# Reshaping a nanobody against a STAS domain protein

The starting design is a nanobody (VHH) modelled against the C-terminal region of a STAS domain-containing protein from Actinomycetes.

Target: MSEPFPPPQAELCSVRRERQAVRLRGDIDLVNAAEIADRLVAEVEAGAWHLDLSEVDYCGVAGLRALLAACDALRARGGTLRLTCSPSVLRALEICELNRAGLELVAADPAGGEEAGW

Starting nanobody: QVQLVESGGGLVQTGDSLRLSCAASGRTDRILTMGWFRQAPGKERELVAAITTIGGSTYYADFAKGRFTISRDNAKNMLYLRMSSLKPEDTAVYYCAANNTTSGLDDPEKYKYWGQGTQVTVSS

Co-folded model of the target and the binder:
Amino acid sequence: MSEPFPPPQAELCSVRRERQAVRLRGDIDLVNAAEIADRLVAEVEAGAWHLDLSEVDYCGVAGLRALLAACDALRARGGTLRLTCSPSVLRALEICELNRAGLELVAADPAGGEEAGW
Amino acid sequence: QVQLVESGGGLVQTGDSLRLSCAASGRTDRILTMGWFRQAPGKERELVAAITTIGGSTYYADFAKGRFTISRDNAKNMLYLRMSSLKPEDTAVYYCAANNTTSGLDDPEKYKYWGQGTQVTVSS
Repeated sequence: MSEPFPPPQAELCSVRRERQAVRLRGDIDLVNAAEIADRLVAEVEAGAWHLDLSEVDYCGVAGLRALLAACDALRARGGTLRLTCSPSVLRALEICELNRAGLELVAADPAGGEEAGW
Repeated sequence: QVQLVESGGGLVQTGDSLRLSCAASGRTDRILTMGWFRQAPGKERELVAAITTIGGSTYYADFAKGRFTISRDNAKNMLYLRMSSLKPEDTAVYYCAANNTTSGLDDPEKYKYWGQGTQVTVSS
């Protein structure tokens, strides 16, 4: 498993389109959530249907709203948005008891070999 | 590793109610979906009902709608199936299942963890 990405800046959330997925890394909170929402909606409108949030360390309420904006954009086109979620994103979703049609959740595998079998 | 143990099956009469229970243990923090499946002799395993662990969304097979209720106690890691108005065609082995995704709720091949099953027999 390739672990390293380019070193992230501590205050950044990187967003990178990878084929039909968008990979996010870092923190999503009030200060960056609007920009992230706009970017994710644009990527969904350009054909993405999977958000890889396995490297998201923090996602506040504003971050959840950004994810829901992407979900709504894809649902309007008849699609289902897949979220591969870090433990912190799963926790945020659980606390908010989020129940939105058009979301498919996947629990991200932990680093290392615990889920190495396929 | 997740372990699932069903209980509550038995012999009942047409029209009776029955509640099945499933105790989950192990690495349950990554379980996003739990469900009940059933298999009658000579038939394929089929979904009865499923529930998501976040948000509590439920999905029911058509034969179960209005008669069966799936529920979950998150604190105790328990899954339940309350079955009412039972009919002889509900006779089957009932299985508890779990997975780490919310996709494919009705597809038994998508579920990673399975219990041993509990027999439900409904007589005329």

Residues are numbered sequentially along each chain, without an antibody numbering scheme. The structures and binding effects described here are computed, not measured.

The nanobody's CDR3 lies along a target strand, where Asn100 and Thr102 pair backbone to backbone with the target's Ala107 and Leu105. Beside them, Thr101 and Ser103 add hydrogen bonds. In CDR1, Leu32 rests on the target's Leu90, Leu105, Val106 and Ala107, while Arg27 and Arg30 reach its acidic tail. In CDR2, Ile54 leans on a target helix, and Ser57 meets the loop that follows it.

Each round makes substitutions in the best design so far, called the baseline, and is compared with it.

## Round 1: S103G

Ser103 in CDR3 lies against the target's Glu104 and hydrogen bonds to it. With glycine here, predicted binding is improved, and S103G enters the baseline.

Gly103 only grazes Glu104, so new contacts do not explain the gain. Glycine allows backbone angles that other residues resist, which may help CDR3 settle along the strand.

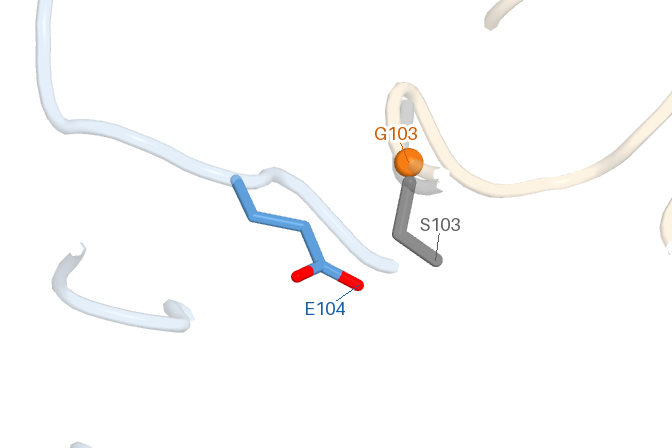
S103G beside target Glu104, with the old side chain gray, the new one orange and the target blue. These views use one predicted model apiece and draw its polar contacts as dashes; only those that persist from model to model count as bonds in the text.

## Round 2: S57I

Ser57 in CDR2 hydrogen bonds to the target's Asn99. Isoleucine leaves predicted binding essentially unchanged, so the baseline stays.

Ile57 rests against Asn99, and the nanobody's Ile54 gains a backbone hydrogen bond to that residue. The old and new interactions appear to be an even trade.

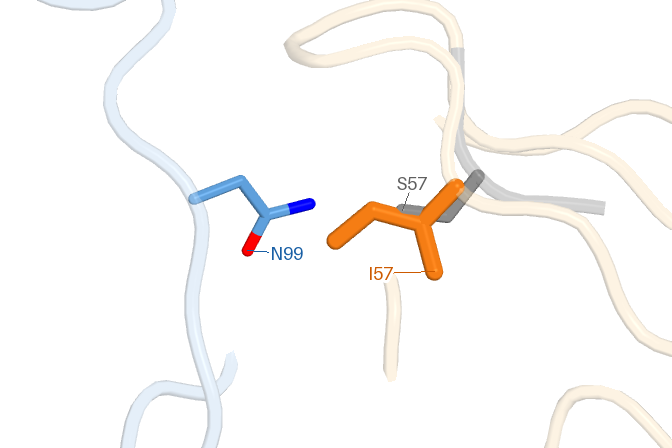
S57I beside target Asn99.

## Round 3: G55H/T102I/G103A

Gly55 in CDR2 skims the target's Asn99, Thr102 hydrogen bonds to and lies against its Leu105, and Gly103 grazes its Glu104. The variant ranks far lower and is dropped.

No reliable binding arrangement emerges. Losing the threonine hydroxyl or either glycine's flexibility could be responsible, but this round cannot separate them.

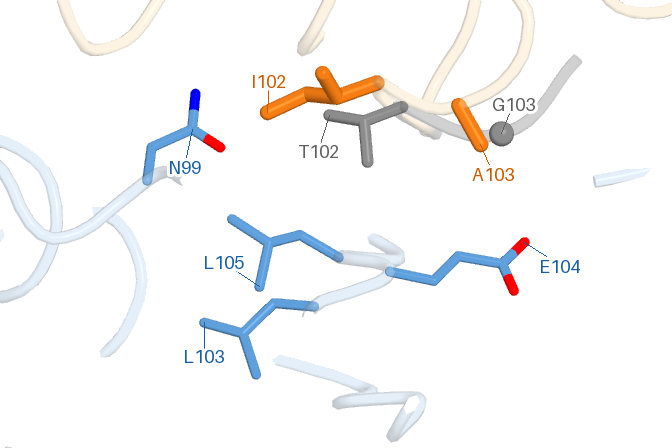
T102I and G103A with target Asn99, Leu103, Glu104 and Leu105.

## Round 4: L32F

Leu32 in CDR1 covers the nonpolar patch of target Leu90, Leu105, Val106 and Ala107. Phenylalanine is predicted to weaken binding greatly, so leucine stays.

The nanobody can no longer be placed with confidence. Both residues are hydrophobic, which suggests that the rigid ring is too large or poorly shaped for the patch.

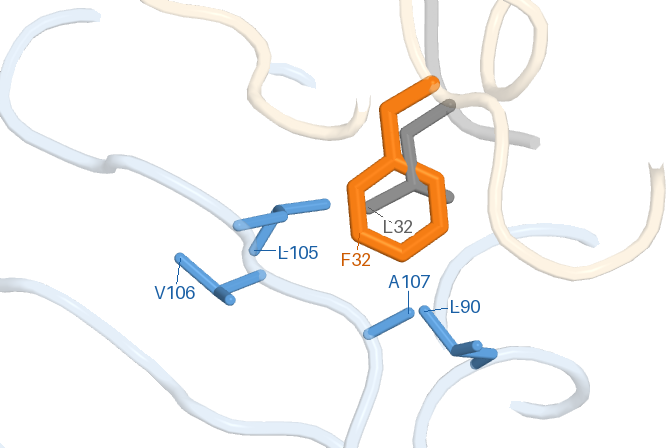
L32F with target Leu90, Leu105, Val106 and Ala107.

## Round 5: I54Y/S57R/T101G/G103R

In CDR2, Ile54 touches the target's Leu93 and Glu94, and Ser57 bonds to its Asn99. In CDR3, Thr101 hydrogen bonds to target Glu104 and the Leu105 backbone and touches Val106, while Gly103 grazes Glu104. This variant is expected to be a much weaker binder and is discarded.

Its position on the target is uncertain. Crowding by larger side chains and the loss of Thr101's hydroxyl are plausible causes, though neither is isolated.

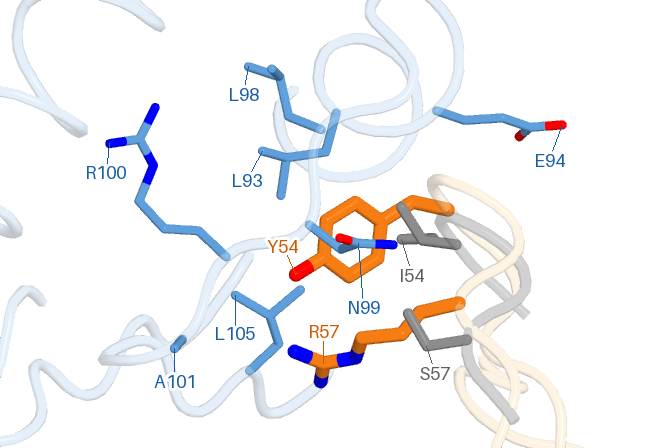
I54Y and S57R near target Leu93, Glu94, Leu98 and Asn99.

## Round 6: D29N

Asp29 in CDR1 makes only glancing contact with the target's Leu90. The asparagine variant ranks about level with the baseline and is not kept.

Asn29 has no lasting target contact, so the charge at this peripheral position seems to matter little.

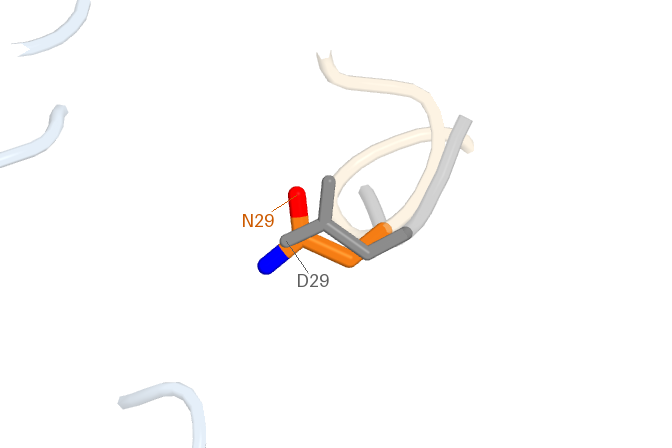
D29N, with no target residue close enough to draw.

## Round 7: S57I/N100R/K110A

Ser57 bonds to the target's Asn99, Asn100 pairs with the backbone of its Ala107, and Lys110 in CDR3 has no steady partner. Predicted binding is about the same, and the baseline holds.

Arg100 preserves the backbone pairing and forms a salt bridge with target Asp109. Ile57 and Ile54 both engage target Asn99, while Ala110 stays clear. An exposed salt bridge may only repay the cost of displacing water from its charges.

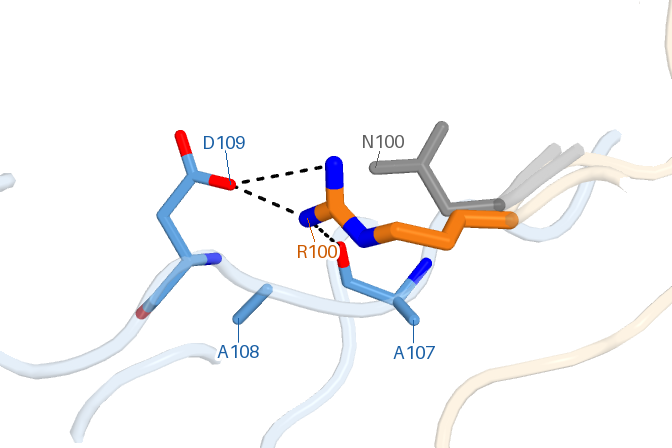
N100R with target Ala107, Ala108 and Asp109.

## Round 8: D29L/S57I/N100R

Asp29 grazes the target's Leu90, while Ser57 and Asn100 hydrogen bond to its Asn99 and Ala107. The set is expected to leave affinity much as it was and is not adopted.

Leu29 just brushes target Leu90 and Glu94. Arg100 reaches Asp109, Trp118 and the backbone of Ala107 and Ala108. Ile57 meets Asn99, and Ile54 extends to Glu97, Leu98 and Asn99. Added contacts alone do not guarantee a higher rank.

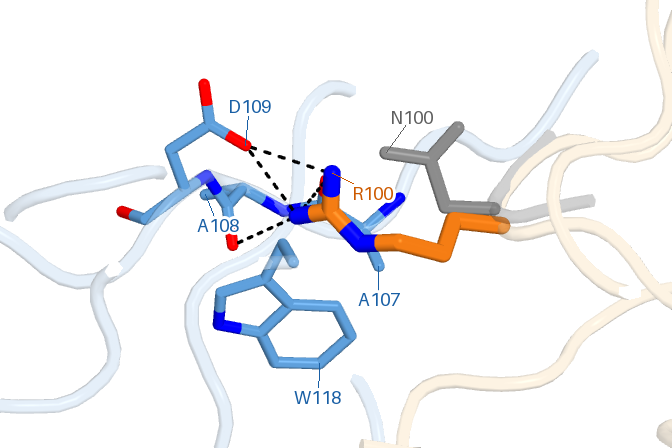
N100R with target Ala107, Ala108, Asp109 and Trp118.

## Round 9: L32T

Threonine replaces Leu32 over the target's Leu90 and the Leu105 to Ala107 stretch. Predicted binding is sharply reduced, and leucine is retained.

No dependable placement is found. Threonine is shorter and partly polar, so it probably leaves the patch poorly covered. Taken with L32F, this suggests that both size and shape matter here.

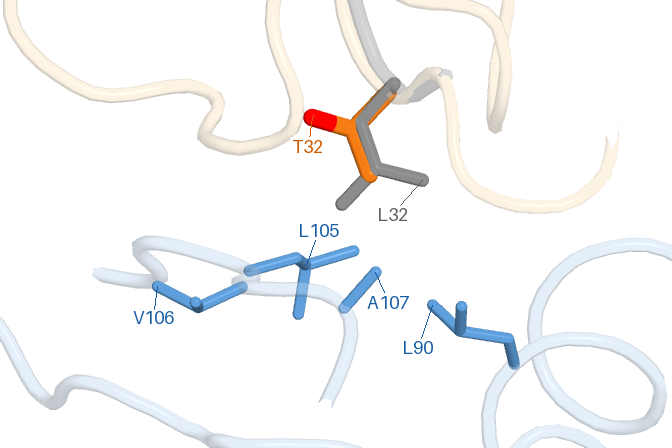
L32T with target Leu90, Leu105, Val106 and Ala107.

## Round 10: R30E

In the baseline, Arg30 of CDR1 lies against the target's Pro87 and Ala107 and hydrogen bonds to the Ala108 backbone. Glutamate is expected to reduce affinity and is rejected.

Glu30 loses those contacts and touches target Pro110 instead. Its negative charge probably suits the acidic tail poorly, given Asp109 nearby.

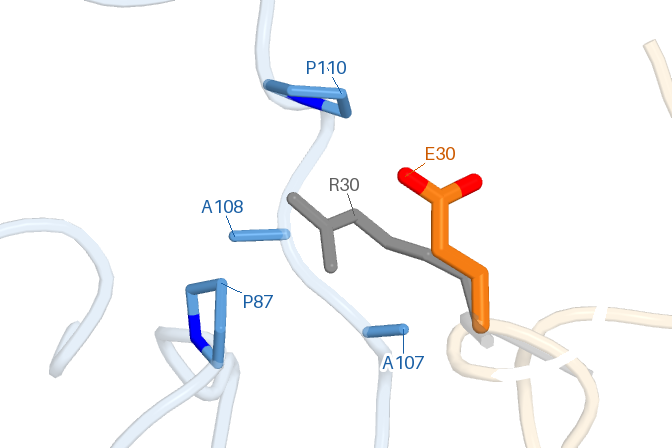
R30E with target Pro87, Ala107, Ala108 and Pro110.

## Round 11: R30G/N100R/P108A

Arg30 touches the target's Pro87, Ala107 and Ala108, Asn100 pairs with its Ala107, and the nanobody's Pro108 in CDR3 has no steady contact. The combination is predicted to strengthen binding and becomes the baseline.

Gly30 only skims target Leu90 and Ala107. Arg100 keeps the backbone pairing, rests on Ala107, bonds to the target's Ala108 backbone and forms the Asp109 salt bridge. The new alanine remains off the interface.

Earlier N100R variants, which kept Arg30, brought no predicted gain. Removing Arg30 may give Arg100 room, or replacing proline may relax CDR3, but no single substitution can be credited.

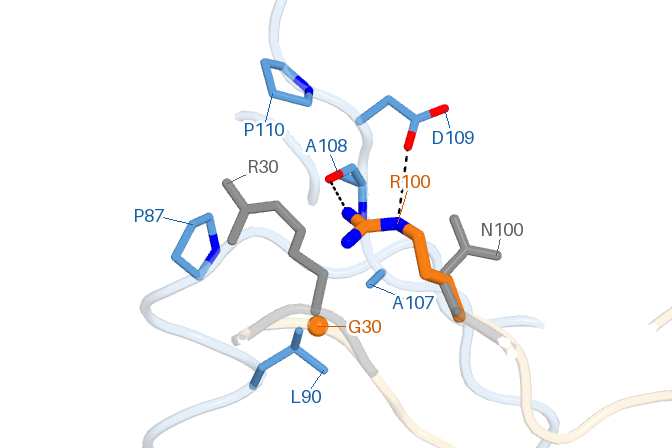
R30G and N100R near target Pro87, Leu90, Ala107, Ala108 and Asp109.

## Round 12: S57I

In the new baseline, Ser57 still hydrogen bonds to the target's Asn99. Isoleucine ranks about the same and is not carried forward.

Ile57 again rests on Asn99, while Ile54 gains contact with target Glu97 and a backbone bond to Asn99. The trade still appears even.

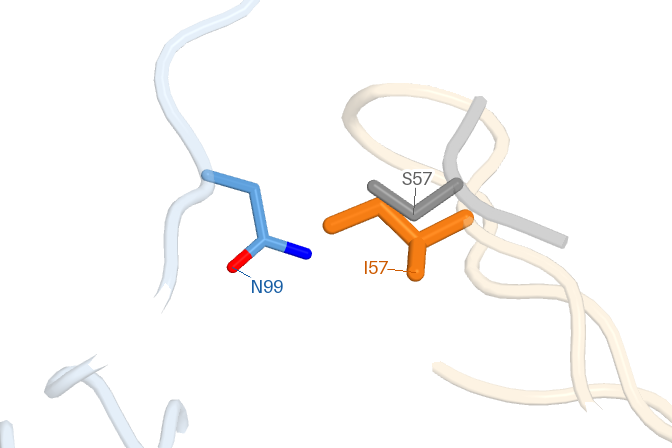
S57I against target Asn99.

## Round 13: S57I/N99S/K110A/Y113L

Ser57 bonds to the target's Asn99, whereas the nanobody's own Asn99, Lys110 and Tyr113, all in CDR3, have no steady target contacts. The variant is expected to be a stronger binder, and all four substitutions join the baseline.

Leu113 and CDR1's Ile31 now lie against the target's terminal Trp118, which Ser99 brushes. Ile57 and Ile54 engage target Asn99, Ala110 stays clear, and Thr101 loses its contact with target Val106.

Because S57I alone made no predicted difference, a better nonpolar seat for Trp118 is a plausible explanation. The individual contributions remain unresolved.

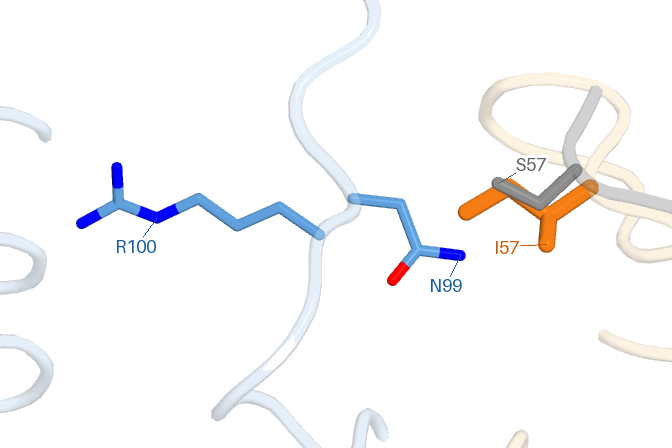
S57I with target Asn99 and Arg100.

## Round 14: L105M

The nanobody's Leu105, in CDR3, makes no lasting contact with the target. With methionine, predicted binding is essentially unchanged, and the baseline stands.

Met105 also stays off the interface, which probably explains why this conservative swap matters so little.

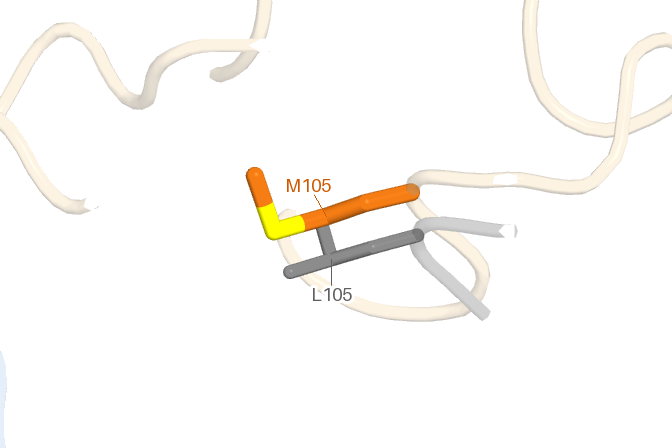
L105M in the nanobody, with no target residue close enough to draw.

## Round 15: I54G

Ile54 now touches the target's Leu93, Glu94, Glu97 and Asn99, with a backbone hydrogen bond to Asn99. Glycine is expected to reduce affinity greatly, so isoleucine stays.

Gly54 holds no steady target contact, not even the backbone bond. The isoleucine side chain likely anchors CDR2 where the helix gives way to the loop.

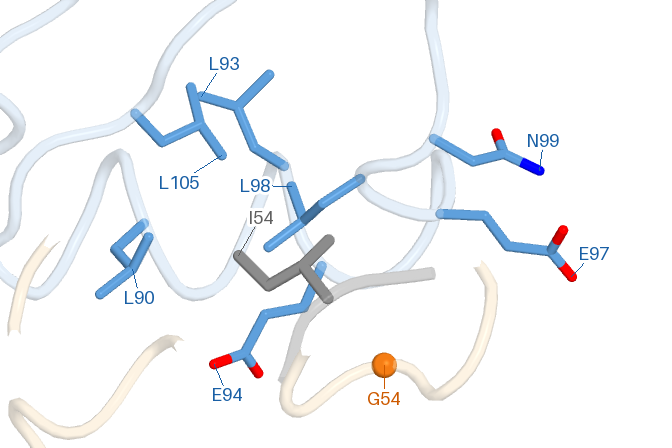
I54G near target Leu93, Glu94, Glu97 and Asn99.

## Round 16: D29W/L32I/I54P

Asp29 has no steady partner in this baseline, Leu32 covers the nonpolar patch, and Ile54 spans target Leu93 to Asn99. The variant ranks lower and is set aside.

Trp29 reaches target Ser86 and Pro87, and Ile32 touches the same residues as leucine did. Pro54 keeps Leu93, Glu94 and Glu97 and adds target Leu105, but loses Asn99, including the backbone bond. That loss or a poorer fit of Ile32 could explain the drop.

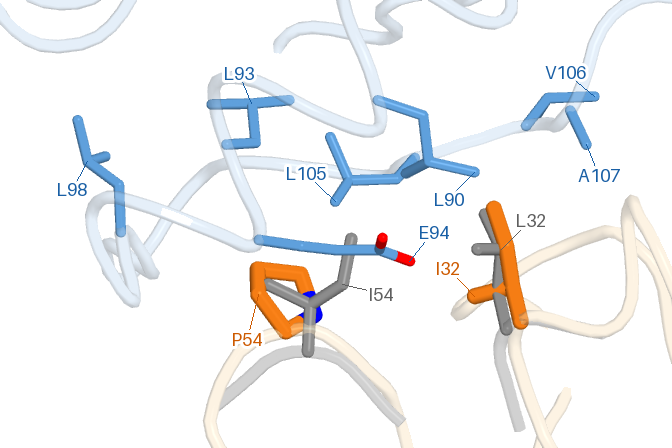
L32I and I54P near target Leu90, Leu93, Glu94, Leu105 and Val106.

## Round 17: T101S

Thr101 hydrogen bonds to the target's Glu104 and Leu105 backbone. Serine is predicted to bind about as well and is not adopted.

Ser101 keeps the Glu104 bond but loses the one to Leu105, suggesting that this bond and threonine's methyl group are dispensable here.

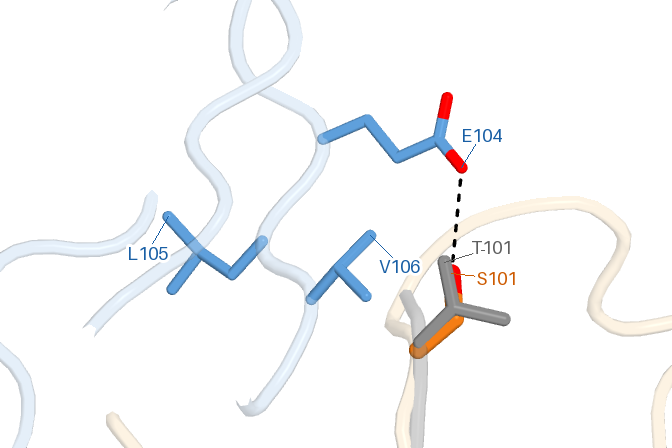
T101S with target Glu104, Leu105 and Val106.

## Round 18: D29P

Asp29 remains without a steady target contact. Proline ranks level with the baseline, which stays as it is.

Pro29 only grazes target Trp118, consistent with a position that contributes little to the interface.

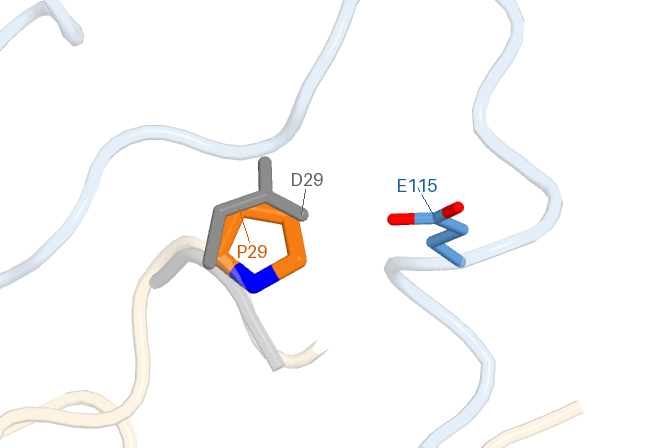
D29P near target Glu115.

## The final design

The best design comes from round 13 and carries R30G/S57I/N99S/N100R/S103G/P108A/K110A/Y113L. It is expected to be a much stronger binder than the starting nanobody, and its interface is predicted with confidence.

Final nanobody: QVQLVESGGGLVQTGDSLRLSCAASGRTDGILTMGWFRQAPGKERELVAAITTIGGITYYADFAKGRFTISRDNAKNMLYLRMSSLKPEDTAVYYCAASRTTGGLDDAEAYKLWGQGTQVTVSS

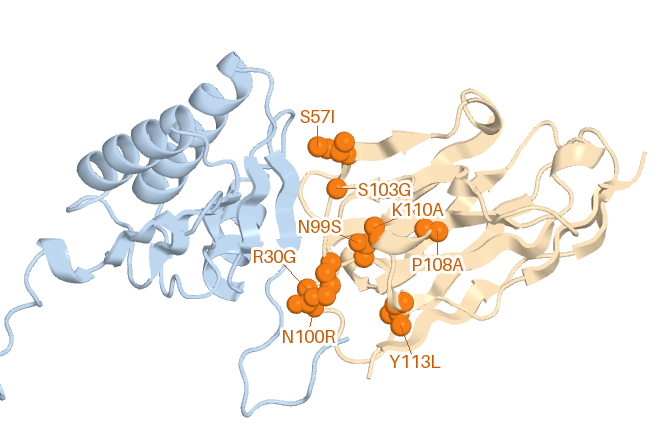
The final complex, with the target pale blue, the nanobody pale orange and side chains that differ from the start as orange spheres.

## What this target wants from a binder

The predictions favor aliphatic anchors at nanobody positions 32 and 54. Leucine at 32 covers target Leu90 and Leu105 to Ala107, where an aromatic ring or a short polar side chain fares much worse. Isoleucine at 54 grips the helix and loop from Leu93 to Asn99, and removing that side chain is costly.

Along the target's strand, they favor backbone pairing through CDR3 positions 100 and 102, with threonine retained at 102. Threonine or serine at 101 supplies a hydroxyl for target Glu104, and glycine is preferred over serine at 103.

At the target's tail, the favored design pairs Arg27 with Glu115 and Arg100 with Asp109, and has glycine at 30. Its Val2, Ile31, Arg100, Lys112 and Leu113 gather around target Trp118. The gains in this region come from combined substitutions, so the support is for the arrangement as a whole.

Positions 29, 57 and 105 of the nanobody tolerate the single substitutions tried, without predicted benefit. The predictions argue against glutamate at 30, and for caution in disturbing either anchor or the strand pairing.